# Reading an antibody interface on an S4 RNA-binding domain

The surface this antibody Fv covers is mostly β-strand, with aromatic and aliphatic side chains interspersed with lysines and arginines. It belongs to the S4 RNA-binding domain of tyrosine--tRNA ligase from Listeria welshimeri serovar 6b.

Target sequence: VNLVDWLVSLGIEPSKRQAREDVTNGAIYINGERQQNVEKVIDASDRIENKFTIVRRGKKKYFLVSY

Starting design: VH: QVQLVQSGAEVKKPGSSVKVSCKASGYVFIIYFTNWVRQAPGQGLEYLGIIAPFFDDENYNEKFKGRVTITADKSTSTAYMELSSLRSEDTAVYYCARGNFGVVGGFFERFVWGQGTMVTVSS VL: DVVMTQSPLSLPVTLGQPASISCRSSQSDEDGHGDTGVYWFQQRPGQSPRRLIYQNSNLDSGVPDRFSGSGSGTDFTLKISRVEAEDVGVYYCMQGVFFFFTFGQGTKLEIK

All structures here are models, and the effects on binding are estimates that no experiment has tested. Numbering is sequential along each chain. Antibody residues are marked VH or VL, and unmarked residues belong to the target.

At the start, VH I31 rests against F52, I54 and L64, while VH F33, VH F55 and VL F99 gather around Y62. VH D57 forms a salt bridge with K60, and VL D31 and VL D35 pair with R57 and K61. Each candidate is built from and compared with the reference, the best design so far.

## 1. VH positions 33 and 58

With F to R at position 33 and E to D at position 58 in VH, predicted affinity falls. VH F33 lies against Y62 in the reference, whereas VH E58 only grazes K60. The candidate has no reliably modeled pose, so lost aromatic packing is only a possible explanation. The starting design remains the reference.

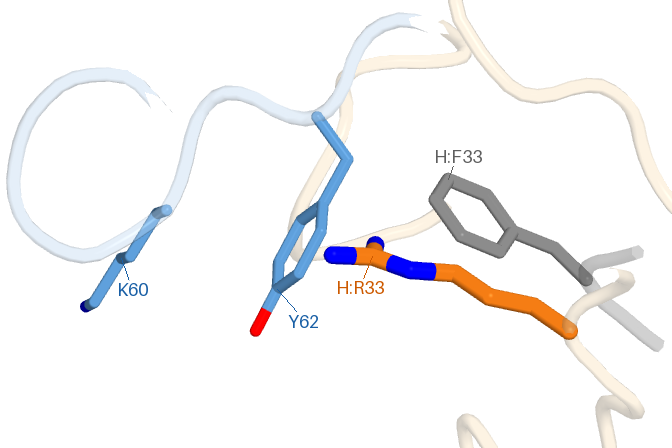
VH F to R at position 33 is shown with the old side chain gray, the new one orange, and target K60 and Y62 blue. Only one of the repeated predictions is pictured each time, with dashes for its possible hydrogen bonds; the text counts only contacts that most of the models share.

## 2. VH positions 54 and 101, VL position 31

This candidate combines F to M at positions 54 and 101 in VH with D to I at position 31 in VL, and predicted affinity rises sharply. VH M54 keeps N31 and I48 but releases I54. VH M101 brushes Y62, F63 and L64, where phenylalanine has no steady contact, and VL I31 gives up the aspartate's salt bridges.

The pose shifts: VH A52 meets Y62, VH F55 gains Y29 and R56, and VH D57 parts from K60. Flexible methionines may permit a better seating, though no substitution can be credited alone. All three carry forward.

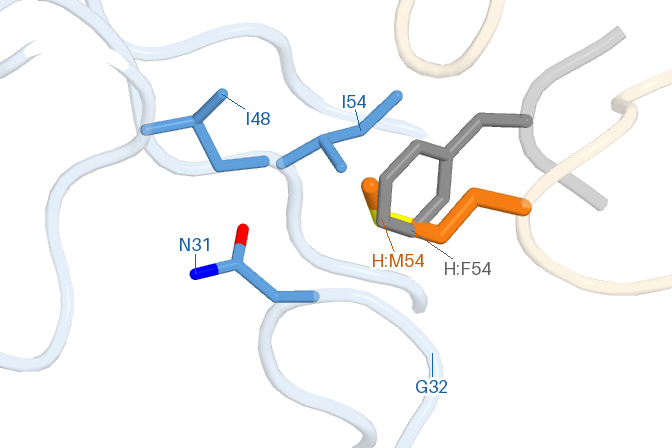
VH F to M at position 54 appears with target N31, G32, I48 and I54.

## 3. VL positions 98 and 99

In VL, F to L at position 98 with F to Y at position 99 is expected to reduce affinity greatly. VL F98 leans on K61, but the smaller leucine merely skims K60. VL Y99 still contacts K60 and Y62, yet loses the backbone hydrogen bond to K60. The loop may fit less snugly, and neither substitution is kept.

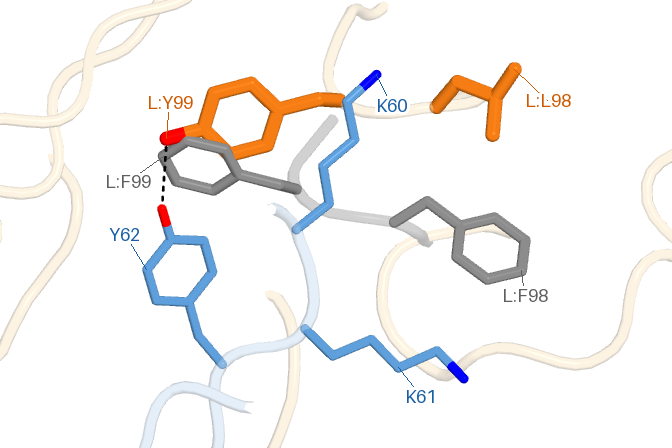
VL F to L at position 98 and F to Y at position 99 appear with target K60, K61 and Y62.

## 4. VH positions 101 and 103

VH receives M to Y at position 101 and V to I at position 103, and predicted affinity falls. VH Y101 touches K60 and Y62 lightly, leaving F63 and L64. VH I103 grazes L64 just as valine does, while VH Y32 loses its packing there. The added bulk seems to buy nothing, and the reference stands.

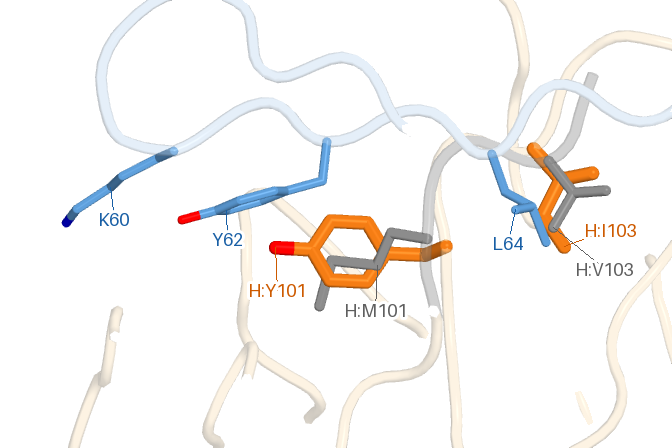
VH M to Y at position 101 and V to I at position 103 appear with target K60, Y62 and L64.

## 5. VH position 33, VL position 99

Pairing F to E at position 33 in VH with F to N at position 99 in VL makes predicted affinity fall steeply. Both phenylalanines press against Y62 in the reference. Polar replacements probably cover that ring poorly, but the new pose is too uncertain to show this. Both are discarded.

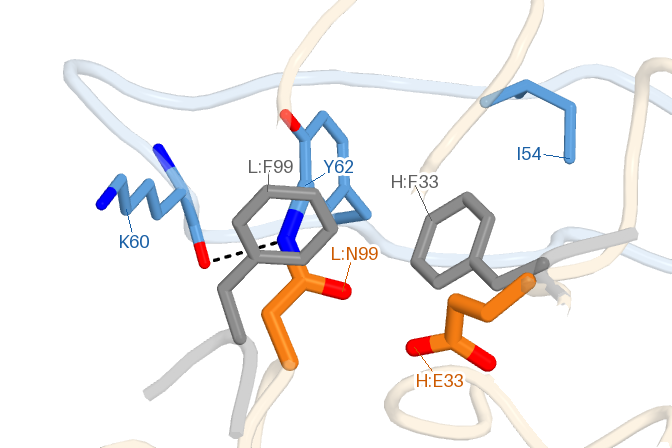
VH F to E at position 33 and VL F to N at position 99 appear with target I54, K60 and Y62.

## 6. VH positions 102 and 103

Together, G to I at position 102 and V to R at position 103 in VH are expected to enhance affinity greatly. VH I102 retains glycine's backbone hydrogen bond with L64, adds one with Y62, and nestles against Y62 and F63. VH R103 lies against L64 more fully than valine does, plausibly using its long aliphatic stem.

VH I30 also gains I48 and VH M101 gains I54, although other contacts lapse, including that of VH F107 with S66. Closer pairing of CDR-H3 with the target strand likely outweighs the losses. This becomes the reference.

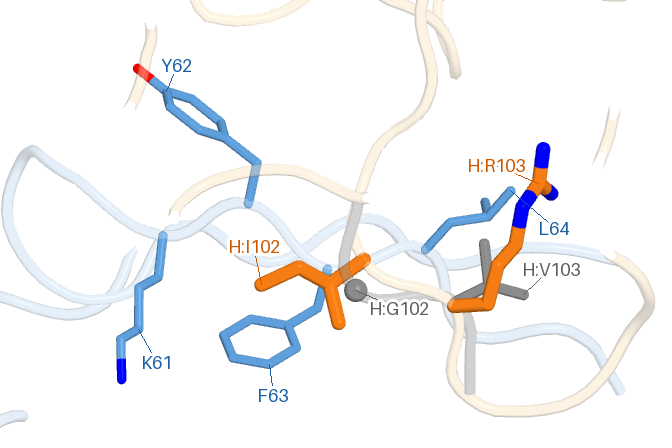
VH G to I at position 102 and V to R at position 103 appear with target K61, Y62, F63 and L64.

## 7. VH positions 28 and 107

After V to I at position 28 and F to P at position 107 in VH, predicted affinity rises. The longer VH I28 keeps E49 and reaches F52, extending the hydrophobic contact. Neither residue at VH position 107 steadily touches the target, so any contribution from proline is presumably indirect. Both substitutions join the reference.

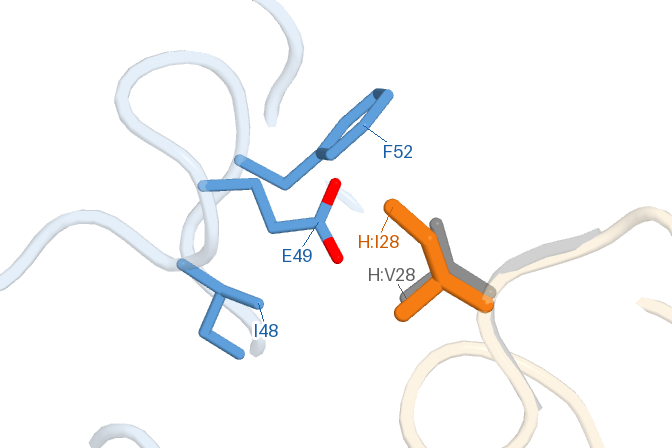
VH V to I at position 28 appears with target I48, E49 and F52.

## 8. VH position 54, VL position 99

Combining M to L at position 54 in VH with F to M at position 99 in VL is expected to reduce affinity. VH L54 holds N31 but loses I54, and neighboring VH F55 loses V55. VL M99 keeps Y62 and adds K60. Both replacements are hydrophobic, which suggests that shape matters too. The reference is unchanged.

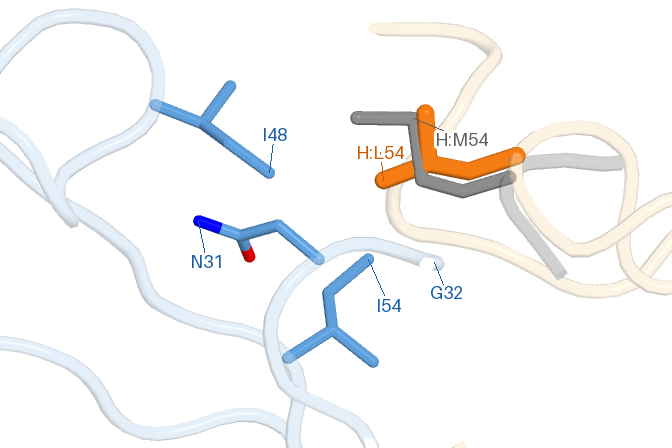
VH M to L at position 54 appears with target N31, G32, I48 and I54.

## 9. VH positions 55 and 105

Here VH takes F to K at position 55 and G to A at position 105, and predicted affinity falls sharply. VH F55 sits among Y29, G32, I54, V55, R56 and Y62, while VH G105 hardly reaches S66. No dependable pose emerges, but lysine plausibly forfeits the ring's broad packing and brings a like charge near R56. Neither is retained.

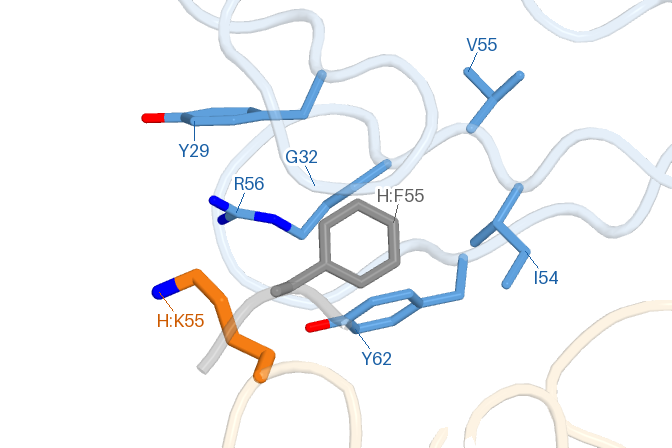
VH F to K at position 55 appears with target Y29, G32, I54, V55, R56 and Y62.

## 10. VH positions 57 and 106

The VH substitutions D to E at position 57 and G to S at position 106 bring a large fall in predicted affinity. VH E57 preserves the aspartate's salt bridge with R56 and hydrogen bond to Y62, but stops packing against Y62. VH S106 gains a hydrogen bond to S66. Elsewhere, VH I30 loses I48 and VH F55 loses V55, so looser packing may outweigh the polar gain. The reference holds.

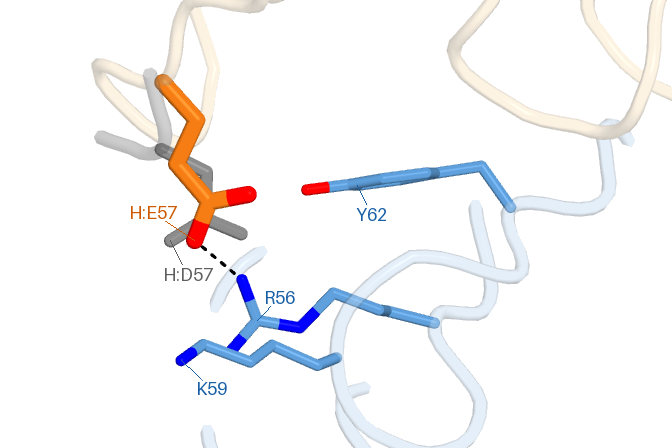
VH D to E at position 57 appears with target R56, K59 and Y62.

## 11. VH positions 103 and 106

In VH, R to I at position 103 plus G to N at position 106 is expected to reduce affinity substantially. VH I103 sits against L64, which arginine now only grazes. VH N106 adds hydrogen bonds with S66 and Y67. However, VH I30 loses I48, VH I31 loses L64 and VH F55 loses V55. The local gains may cost fit elsewhere, and the candidate is dropped.

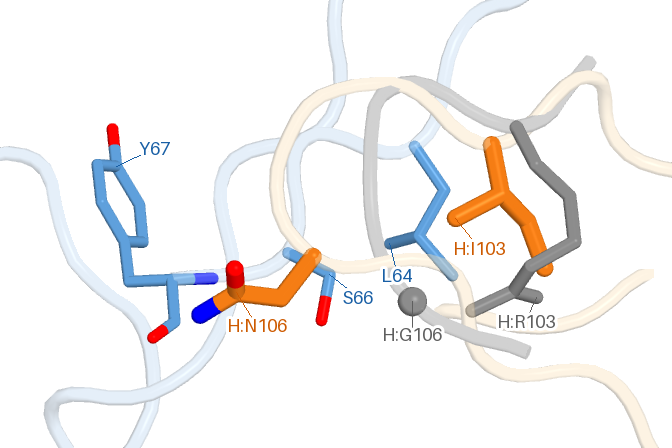
VH R to I at position 103 and G to N at position 106 appear with target L64, S66 and Y67.

## 12. VH position 57, VL position 99

With D to N at position 57 in VH and F to Q at position 99 in VL, predicted affinity falls far below the reference. Neutral asparagine cannot reproduce the salt bridge to R56, and glutamine offers Y62 no ring. These are chemical inferences, since the candidate cannot be placed with confidence. Neither carries forward.

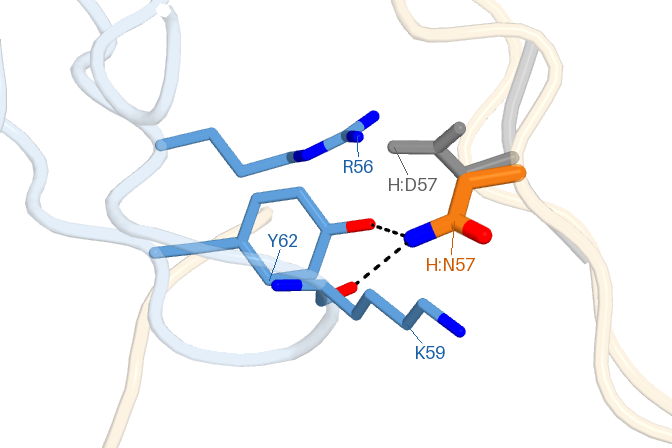
VH D to N at position 57 appears with target R56, K59 and Y62.

## 13. VH positions 102 and 106

When VH carries I to R at position 102 and G to L at position 106, predicted affinity falls. VH R102 keeps isoleucine's backbone hydrogen bonds and its contact with F63, while VH L106 adds packing against L64 and S66. VH V104, though, loses its backbone hydrogen bond with S66, perhaps weakening the strand pairing. The reference stays.

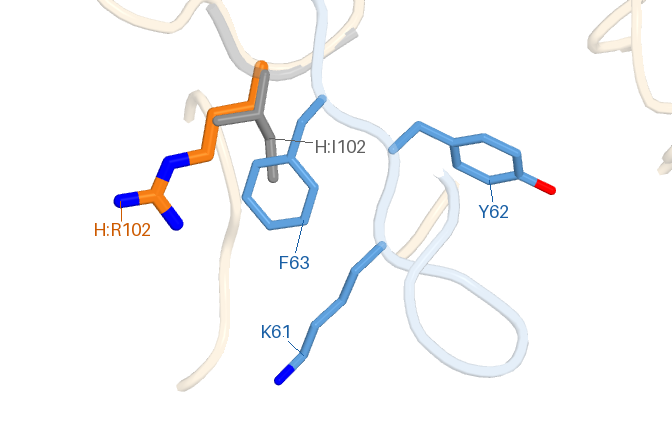
VH I to R at position 102 appears with target K61, Y62 and F63.

## 14. VH position 103, VL position 99

A candidate with R to E at position 103 in VH and F to Y at position 99 in VL shows a steep fall in predicted affinity. VH E103 skims L64 as arginine does, and VL Y99 keeps Y62 while adding K60 and a hydrogen bond to the K59 backbone. These local contacts do not explain the result, though packing lost at I48, L64 and V55 may contribute. Both are set aside.

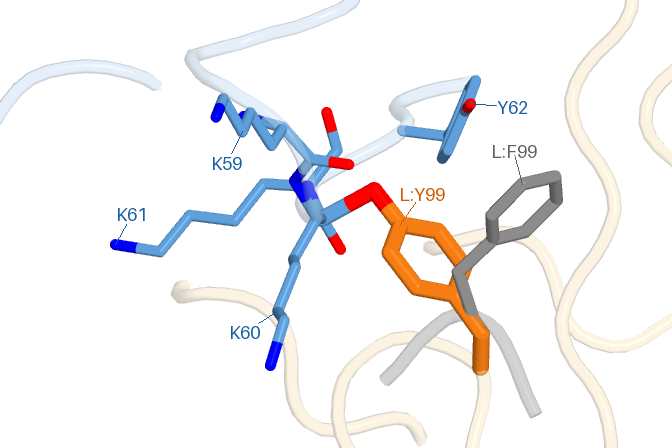
VL F to Y at position 99 appears with target K59, K60, K61 and Y62.

## 15. VH positions 52, 54 and 101

Jointly, A to M at position 52, M to Q at position 54 and M to V at position 101 in VH are expected to reduce affinity greatly. VH M52 gains I54, while VH Q54 trades I54 for I48 and a hydrogen bond to the N31 backbone. The shorter VH V101 gains L64 but loses I54 and F63. VH I30 and VH I31 both leave I48, suggesting a less favorable rearrangement of the hydrophobic packing. None is kept.

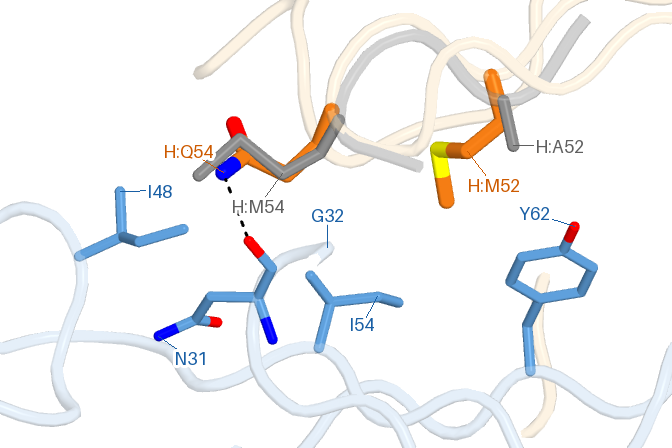
VH A to M at position 52 and M to Q at position 54 appear with target N31, G32, I48, I54 and Y62.

## What the target wants

Candidate 7 is the best overall, with a confidently modeled interface and predicted affinity far above the start. It carries VH I28, VH M54, VH M101, VH I102, VH R103, VH P107 and VL I31.

Final design: VH: QVQLVQSGAEVKKPGSSVKVSCKASGYIFIIYFTNWVRQAPGQGLEYLGIIAPMFDDENYNEKFKGRVTITADKSTSTAYMELSSLRSEDTAVYYCARGNMIRVGGPFERFVWGQGTMVTVSS VL: DVVMTQSPLSLPVTLGQPASISCRSSQSDEIGHGDTGVYWFQQRPGQSPRRLIYQNSNLDSGVPDRFSGSGSGTDFTLKISRVEAEDVGVYYCMQGVFFFFTFGQGTKLEIK

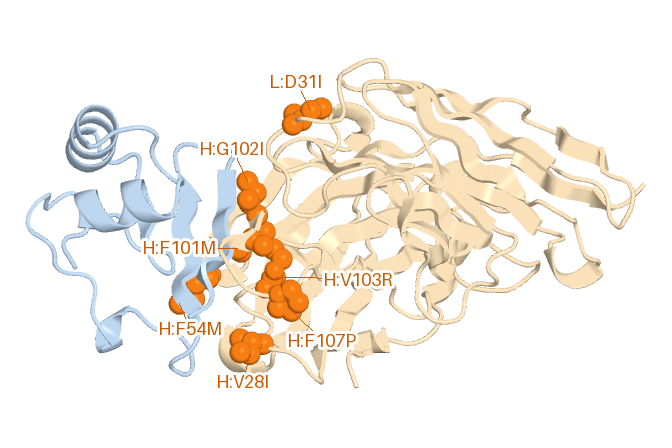
The final complex shows the target in pale blue, the antibody in pale orange, and side chains that differ from the start as orange spheres.

The predictions favor phenylalanines around Y62, at VH positions 33 and 55 and VL position 99, with the short, acidic VH D57 engaging R56 and Y62. They also favor isoleucines at VH positions 28, 30 and 31 over the patch containing I48 and F52, and flexible methionines at VH positions 54 and 101 against I54. In CDR-H3, VH I102 and VH V104 combine aliphatic packing with backbone hydrogen bonds along Y62, L64 and S66.

Because substitutions always come in groups, preferences at single positions remain inferences. The predictions nevertheless argue against polar or charged replacements for the rings around Y62, against lengthening or neutralizing VH D57, and against replacing VH G106. A new hydrogen bond appears to be a poor trade when packing is lost elsewhere.